Replacements in a minibinder against a methyl-accepting chemotaxis protein

The target is a methyl-accepting chemotaxis protein from Enterobacteriaceae.

Target sequence: RGTIATITDMSNEIASTADVIRRLEGDSGRIGKVLEVIRGIADQTNLLALNAAIEAARAGDAGRGFAVVADEVRTLAQRTQQSTALIEELIGNLQKGALHASSL

Starting binder sequence: MFEEILKRAVRRIGRRFYRLAGSPEERRFIERAIERAEEYVENNPDVWDEIDGIENEELKEQLLELLAGAIVLENILLEIAERRRRRRRRRR

Predicted starting complex, target first:
């Protein structure tokens, strides 16, 4: 009664956990590819926006409106870099956990 | 379908910059950047196909926001660079 039912419940939980981990592994691969694209764009944007903001500010009044936009672009690019790094760290931890569980 | 979801995110994020613009010229500039960003989405299906395949809906949403933001930022920068080239050619 209790022993057989308990073993069956544990077997079902293990199979369900393996399915969840396999899905996390698939998701982490896809997320990693997308993050590489996002980071590449953010790195380019941050560097070029800094240069654009400097040149717009040096243009005086004619460049003032675009300097404000360029500064906002740089700020958001820096936030994108930070968010991407945090998500990459979380995905790396998930991948470690998924590999460990799959090897059990 | 996910293409349309990503385009809507691009437009929504781009309108933040539209509201920062203080003149009709700056607003037209942002409108062109958004159009270019939508074109990027249409021309790069591999990227949004990867997000569409993600099962975790919270991560999918976060990645959609990050990707849409990145696309908008790059296309604003491209429009700034194009505007600077036109101004240099017209100056004497």
């Amino acid at each position: 009664r209790g022993t057989i039912a308990t073993i069956t419940d544990m077997s079902n939980e293990i199979a369900s956990t393996a399915d969840v981990i396999r899905r996390l592994e698939g998701d982490s691969g896809r997320i990693g590819k997308v993050l590489e694209v996002i980071r590449g764009i953010a790195d380019q944007t941050n560097l070029l926006a800094l240069n654009a903001a400097i040149e717009a500010a040096r243009a005086g009044d004619a460049g003032r409106g675009f300097a404000v936009v360029a500064d906002e672009v740089r700020t958001l690019a820096q936030r994108t870099q930070q968010s991407t790094a945090l998500i990459e760290e979380l995905i790396g931890n998930l991948q470690k956990g998924a590999l460990h569980a799959s090897s059990l | 379908m996910f293409e349309e979801i990503l385009k809507r995110a691009v437009r929504r994020i781009g309108r933040r910059f539209y509201r920062l613009a203080g003149s009709p010229e700056e607003r037209r500039f942002i409108e062109r950047a958004i159009e270019r960003a939508e074109e990027y989405v249409e021309n790069n299906p591999d990227v949004w196909d990867e997000i569409d395949g993600i099962e975790n809906e919270e991560l999918k949403e976060q990645l959609l926001e990050l990707l849409a933001g990145a696309i908008v930022l790059e296309n604003i920068l491209l429009e700034i660079a194009e505007r600077r080239r036109r101004r240099r050619r017209r100056r004497r």

All structures and binding effects here are computed predictions that would need testing at the bench.

1. The first design makes the replacement E26->M in binder helix 2, where the glutamate rests against target G65 and F66. The prediction classes it as affinity-neutral, so the starting binder remains the incumbent. The methionine cannot be placed reliably, which leaves no contacts to interpret.

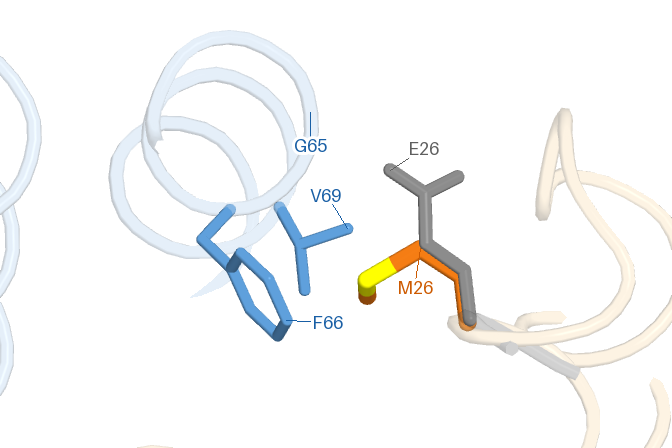
E26->M beside target G65, F66 and V69, with the old side chain in gray, the new one in orange and target residues in blue. Only one of the repeated predictions is pictured each time, with dashes for its possible hydrogen bonds; some don't hold up in repeat predictions, and the text doesn't count them.

2. E74->H/R84->M changes two helix 4 residues: E74 lies against target I41, and R84 forms a salt bridge with target E55. With this pair the binder likely ranks above the incumbent, and both replacements carry forward. H74 keeps the I41 contact and hydrogen-bonds to target T45. M84 settles against target E55, A56 and F66, while binder R88 takes over the salt bridge, albeit close to the like-charged target R58. Binder L20 also reaches target V69. The hydrogen bond and the added nonpolar contact could each help, but their effects cannot be separated.

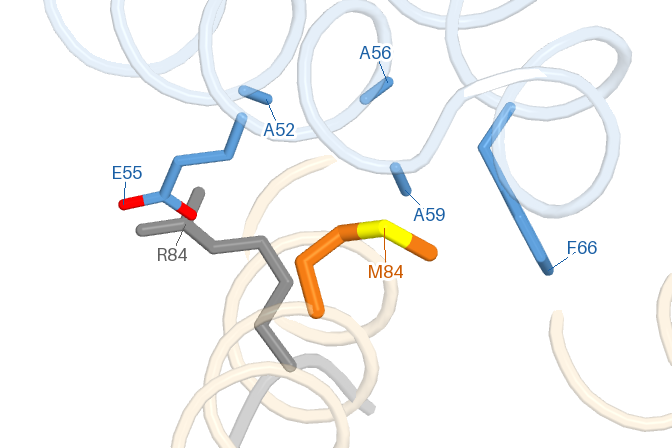
R84->M among target A52, E55, A56, A59 and F66.

3. Y40->N replaces a helix 2 tyrosine that only grazes target V37 and I41. The computed result is no change from the incumbent, so Y40 stays. The asparagine makes no lasting contact, and the ring it replaces probably contributes little in this version of the complex.

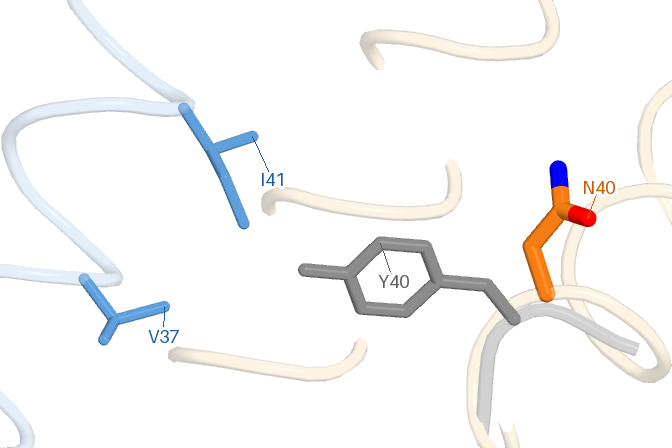
Y40->N with target V37 and I41.

4. R87->K alters a residue late in helix 4 that brushes target A62 and G63. Predicted binding holds steady, and the incumbent is kept. Lysine just reaches target A62 and preserves the charge, so this marginal contact seems to accept either basic side chain.

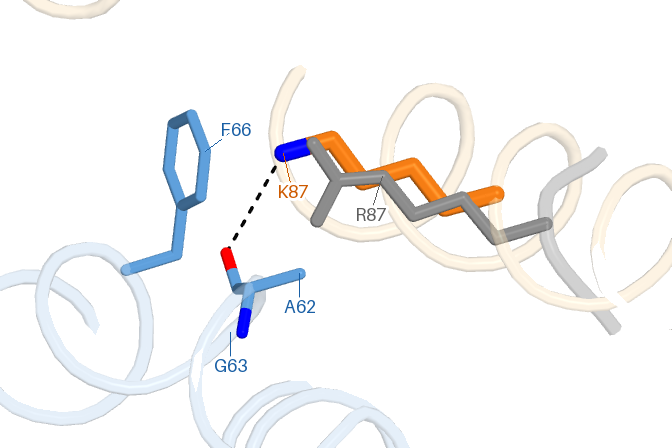
R87->K near target A62, G63 and F66.

5. I54->D/L67->Y changes a loop isoleucine lying across target D27, R30 and I31, and a helix 4 leucine against target I38. The pair is predicted to be strongly affinity-reducing and is dropped. Neither new side chain has a dependable modelled position. Aspartate could be repelled by target D27, and tyrosine may be too large for the leucine's space, but both explanations are conjecture.

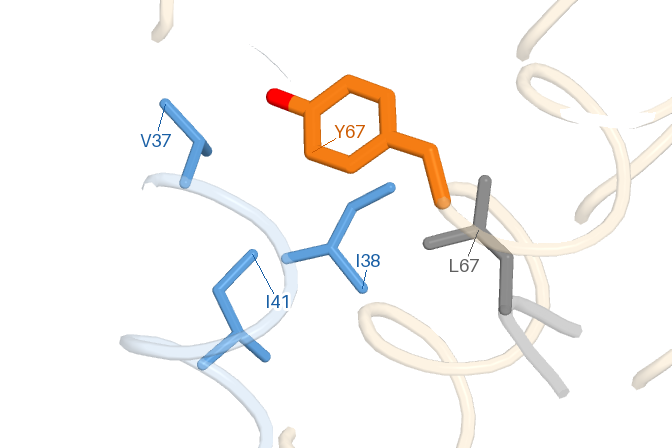
L67->Y beside target V37, I38 and I41.

6. L63->Q puts an amide in helix 4 where leucine touches target I31, V34 and L35. This design likely ranks alongside the incumbent and is not adopted. Glutamine retains target I31 and V34 but loses L35, while a backbone hydrogen bond appears between binder G53 and target R30. Its methylene groups may supply enough of the original packing.

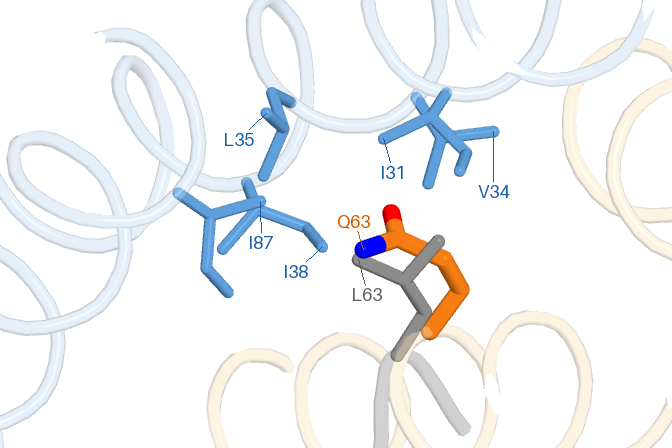
L63->Q among target I31, V34, L35, I38 and I87.

7. E26->M returns, now in a binder carrying H74 and M84, with the glutamate still against target G65 and F66. It registers as a predicted improvement on the incumbent and is kept. Methionine contacts target F66, binder L20 loses target V69, and binder R88 is no longer close to target R58. Since M84 also touches F66, the two methionines may form a joint nonpolar surface that design 1 lacks. Reduced charge repulsion could contribute too.

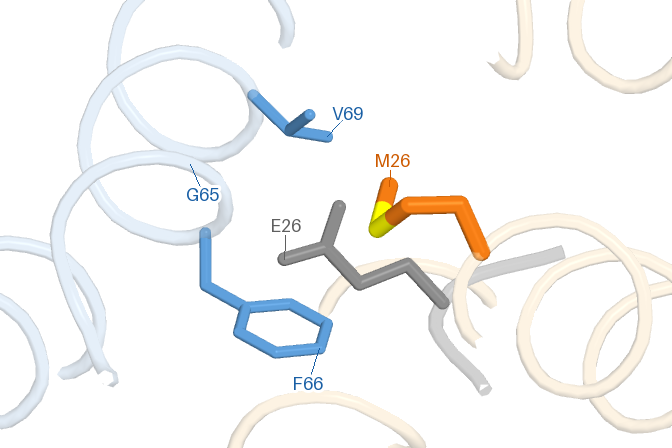
E26->M with target G65, F66 and V69.

8. E55->Q neutralizes a binder loop residue that leans on target R23, forms a salt bridge with it, and has a backbone hydrogen bond to target D27. Modelled binding is essentially unchanged, and the glutamate stays. Glutamine keeps everything except the salt bridge, suggesting that this charge pair is worth little, as is common for pairs exposed to water.

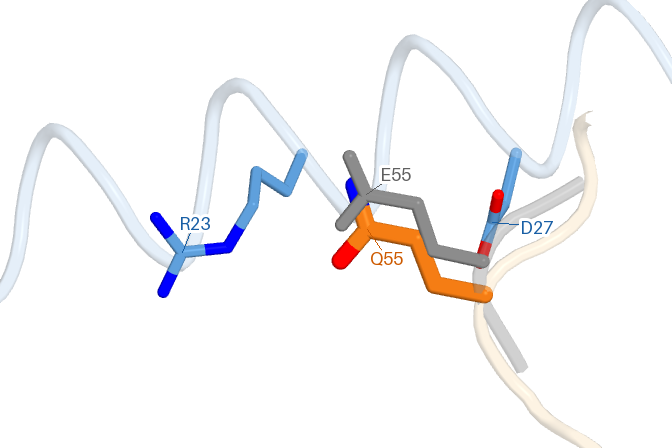
E55->Q beside target R23 and D27.

9. E55->Y/A70->F changes the same loop glutamate, next to target R23 and D27, together with a helix 4 alanine touching target I41. The prediction classes the pair as affinity-reducing, and neither is retained. Tyrosine loses the salt bridge while keeping the other contacts. Phenylalanine trades target I41 for I38, A42, A77 and T80. As design 8 tolerates losing that bridge, I suspect the bulky F70 disturbs the fit between helices, although it is never tested alone.

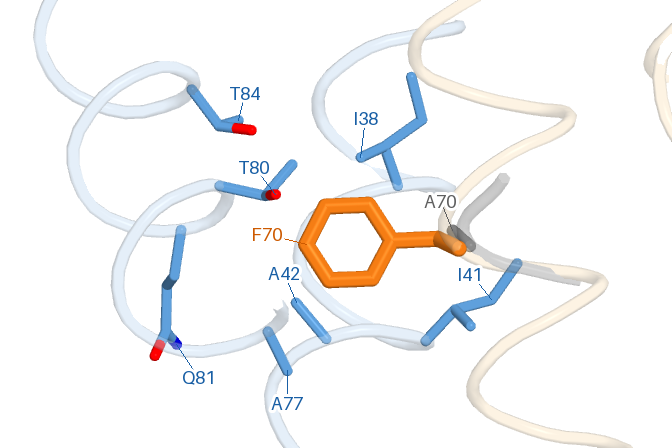
A70->F among target I38, I41, A42, A77 and T80.

10. G69->E adds a side chain at a helix 4 position with no persistent target contact. The binder now likely ranks above the incumbent and takes its place. E69 forms a salt bridge with target R79, and binder L66 gains contact with target S83. The new charge pair is a plausible cause, and replacing a flexible glycine may also steady the helix.

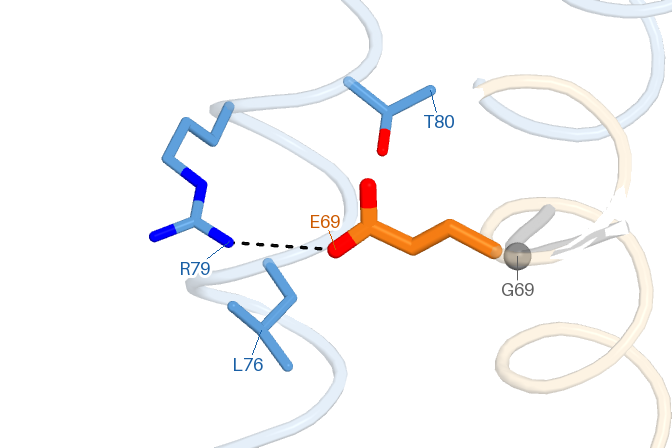
G69->E near target L76, R79 and T80.

11. I54->F/L66->V enlarges the loop residue on target R30 and I31 and shortens the helix 4 residue on target I38, T80 and S83. The computed outcome is a large regression from the incumbent, so both are discarded. F54 touches target D27, R30 and I31, while V66 keeps target I38 and exchanges T80 and S83 for I87. Binder E50 loses its salt bridge to target K33, and new hydrogen bonds from binder G53 and E69 apparently do not compensate. A displaced loop, poorer helix packing or both could be responsible.

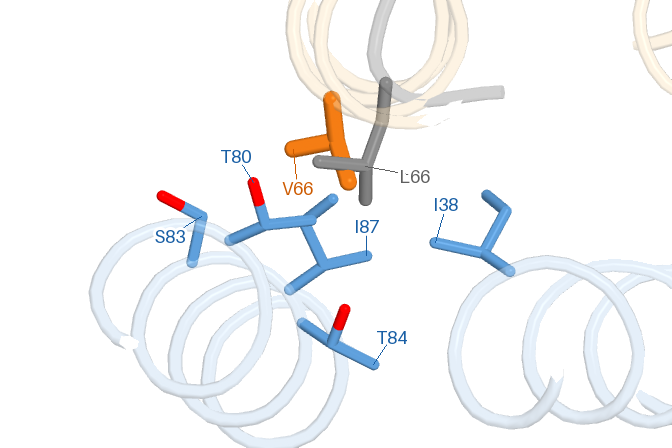
L66->V with target I38, T80, S83, T84 and I87.

12. I71->W introduces a large ring in helix 4 where isoleucine scarcely reaches target I41. Predicted binding weakens, and I71 stays. Tryptophan does sit against target I41, but binder Y40, L66 and L73 lose their respective contacts with target I41, S83 and A77. The ring seems to make room for itself at its neighbors' expense.

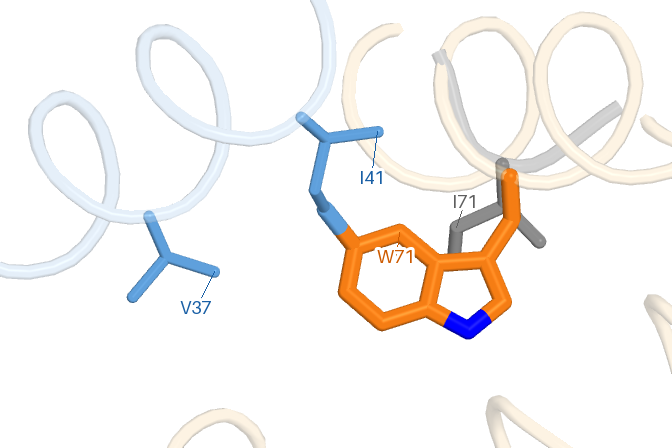
I71->W beside target V37 and I41.

13. N56->F/L77->N changes a loop residue with a backbone hydrogen bond to target D27, and a helix 4 leucine surrounded by target T45, L48, A49, A70 and V73. The pair is predicted to be affinity-neutral and is not carried forward. F56 preserves the hydrogen bond and adds target V20 and L24. N77 keeps target L48 and A49 and hydrogen-bonds to the T45 backbone, but gives up A70 and V73. A gain at one site may offset a loss at the other, or both may matter little.

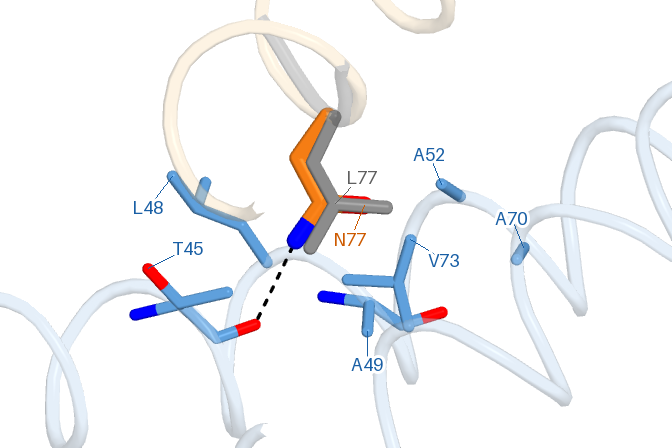
L77->N among target T45, L48, A49, A52, A70 and V73.

14. L66->A trims the helix 4 leucine that spans target I38, T80 and S83. This binder likely ranks below the incumbent, which is retained. Alanine only skims target I38, so the leucine's reach appears important. That would also fit the valine in design 11, without establishing its share of that loss.

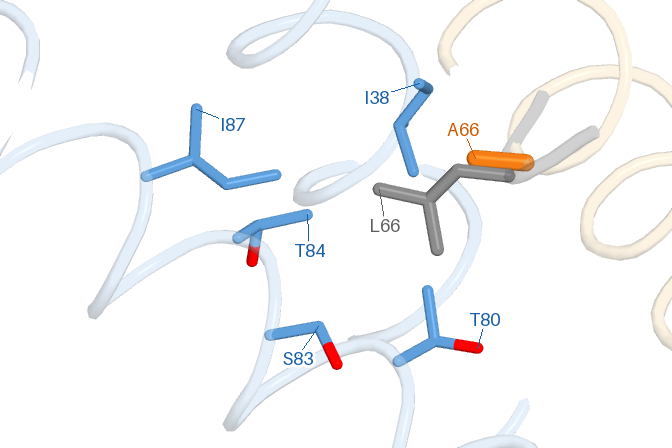
L66->A with target I38, T80, S83, T84 and I87.

15. E50->R reverses the charge of a helix 3 residue that forms salt bridges with target R30 and K33. The prediction is a large step back from the incumbent, and E50 stays. Arginine lies against target K33 and V34, and binder E69 gains a hydrogen bond to target T80, but both bridges are gone. Putting a positive charge beside two basic residues probably turns attraction into repulsion.

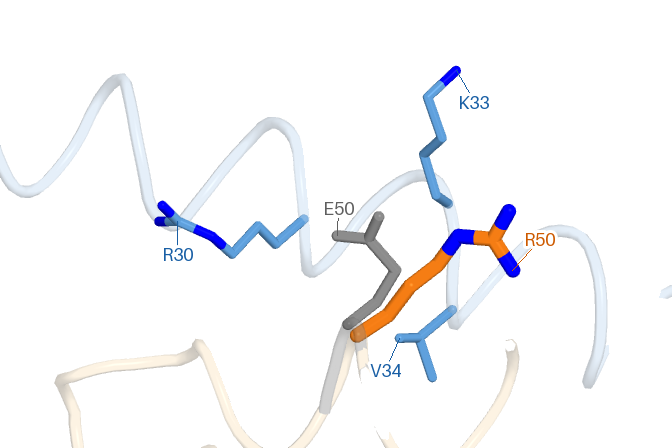
E50->R beside target R30, K33 and V34.

16. Y40->I revisits the helix 2 tyrosine, which in the present incumbent rests on target I41. Modelled binding weakens, so the tyrosine is kept. Isoleucine finds no stable contact, and binder L73 and I76 lose target A77 and V73, respectively. The contrast with design 3 may arise because the ring now has a real contact to lose, or because a branched side chain disturbs the binder's own packing in a way asparagine does not.

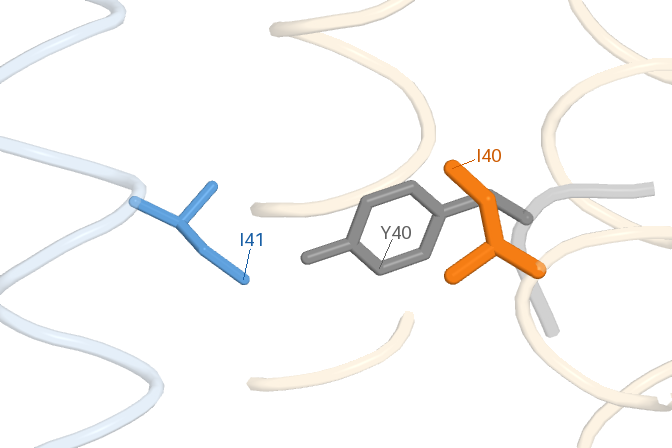
Y40->I with target I41.

17. L77->I moves the branch point of the helix 4 side chain nestled among target T45, L48, A49, A70 and V73. The replacement is classed as affinity-enhancing in the prediction and joins the incumbent. Isoleucine keeps all those neighbors except T45, while binder F17 loses target V73 and binder L73 loses target A77. The contacts do not explain the gain, though a better match in shape is possible.

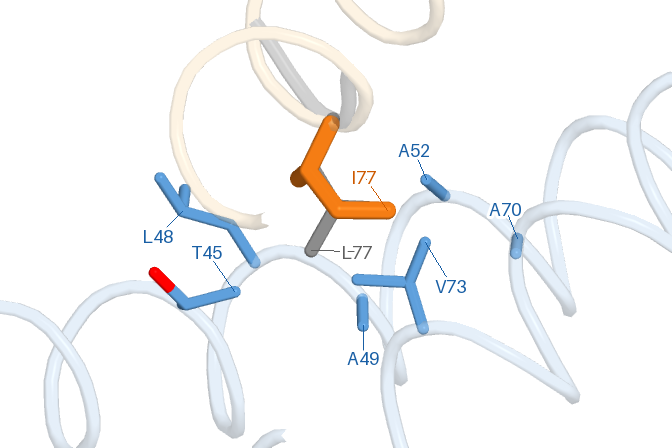
L77->I among target T45, L48, A49, A52, A70 and V73.

18. R16->K changes a helix 1 arginine that has no sustained contact with the target. Binding is expected to hold steady, and the incumbent stands. Lysine does not engage the target either, so there is presumably little for this conservative replacement to affect.

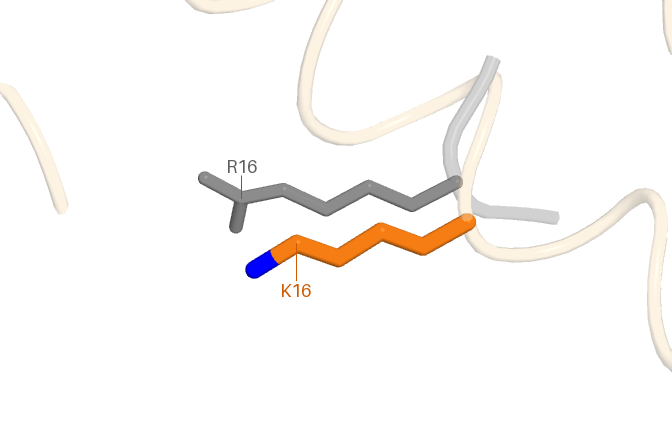
R16->K, with no target residue near enough to be drawn.

The best binder overall is design 17, which carries E26->M/G69->E/E74->H/L77->I/R84->M. It is predicted to rank far above the starting binder, and its interface is modelled with confidence.

Final binder sequence: MFEEILKRAVRRIGRRFYRLAGSPEMRRFIERAIERAEEYVENNPDVWDEIDGIENEELKEQLLELLAEAIVLHNIILEIAERMRRRRRRRR

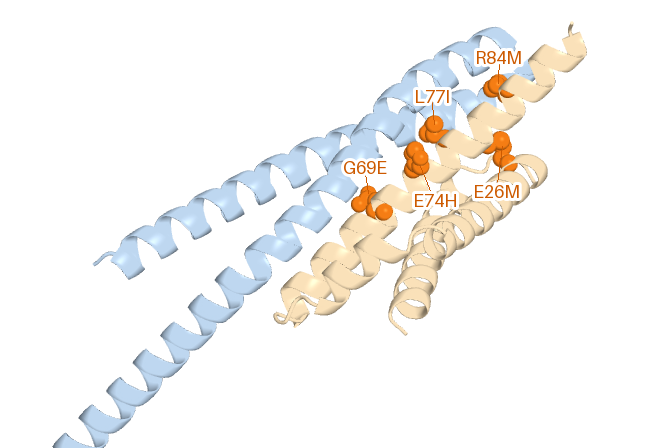
The final complex, with the target in pale blue, the binder in pale orange and side chains that differ from the start as orange spheres.

For this target, the predictions favor a long, mostly aliphatic face on binder helix 4. L59, L63, L66, L67 and A70 follow target I31, L35, I38 and I41, while L73, I76, I77 and I80 cover the surface around target L48, A49, A52 and V73. Position 66 appears to need leucine's reach, position 77 does better with isoleucine than leucine, and position 63 tolerates glutamine. Around target F66, nonpolar neighbors such as binder M26, F29 and M84 seem to suit, although M26 helps only once H74 and M84 are present. That pair, which includes the hydrogen bond from H74 to target T45, is supported only as a unit.

The predictions also favor acidic side chains at binder position 50, facing target R30 and K33, and at 69, facing target R79, whereas the charge at binder position 55 looks dispensable. They argue against a positive charge at 50, alanine at 66, tryptophan at 71 and isoleucine in place of Y40. Keeping binder I54, L67 and the small A70 is also prudent, though the evidence there comes only from paired replacements.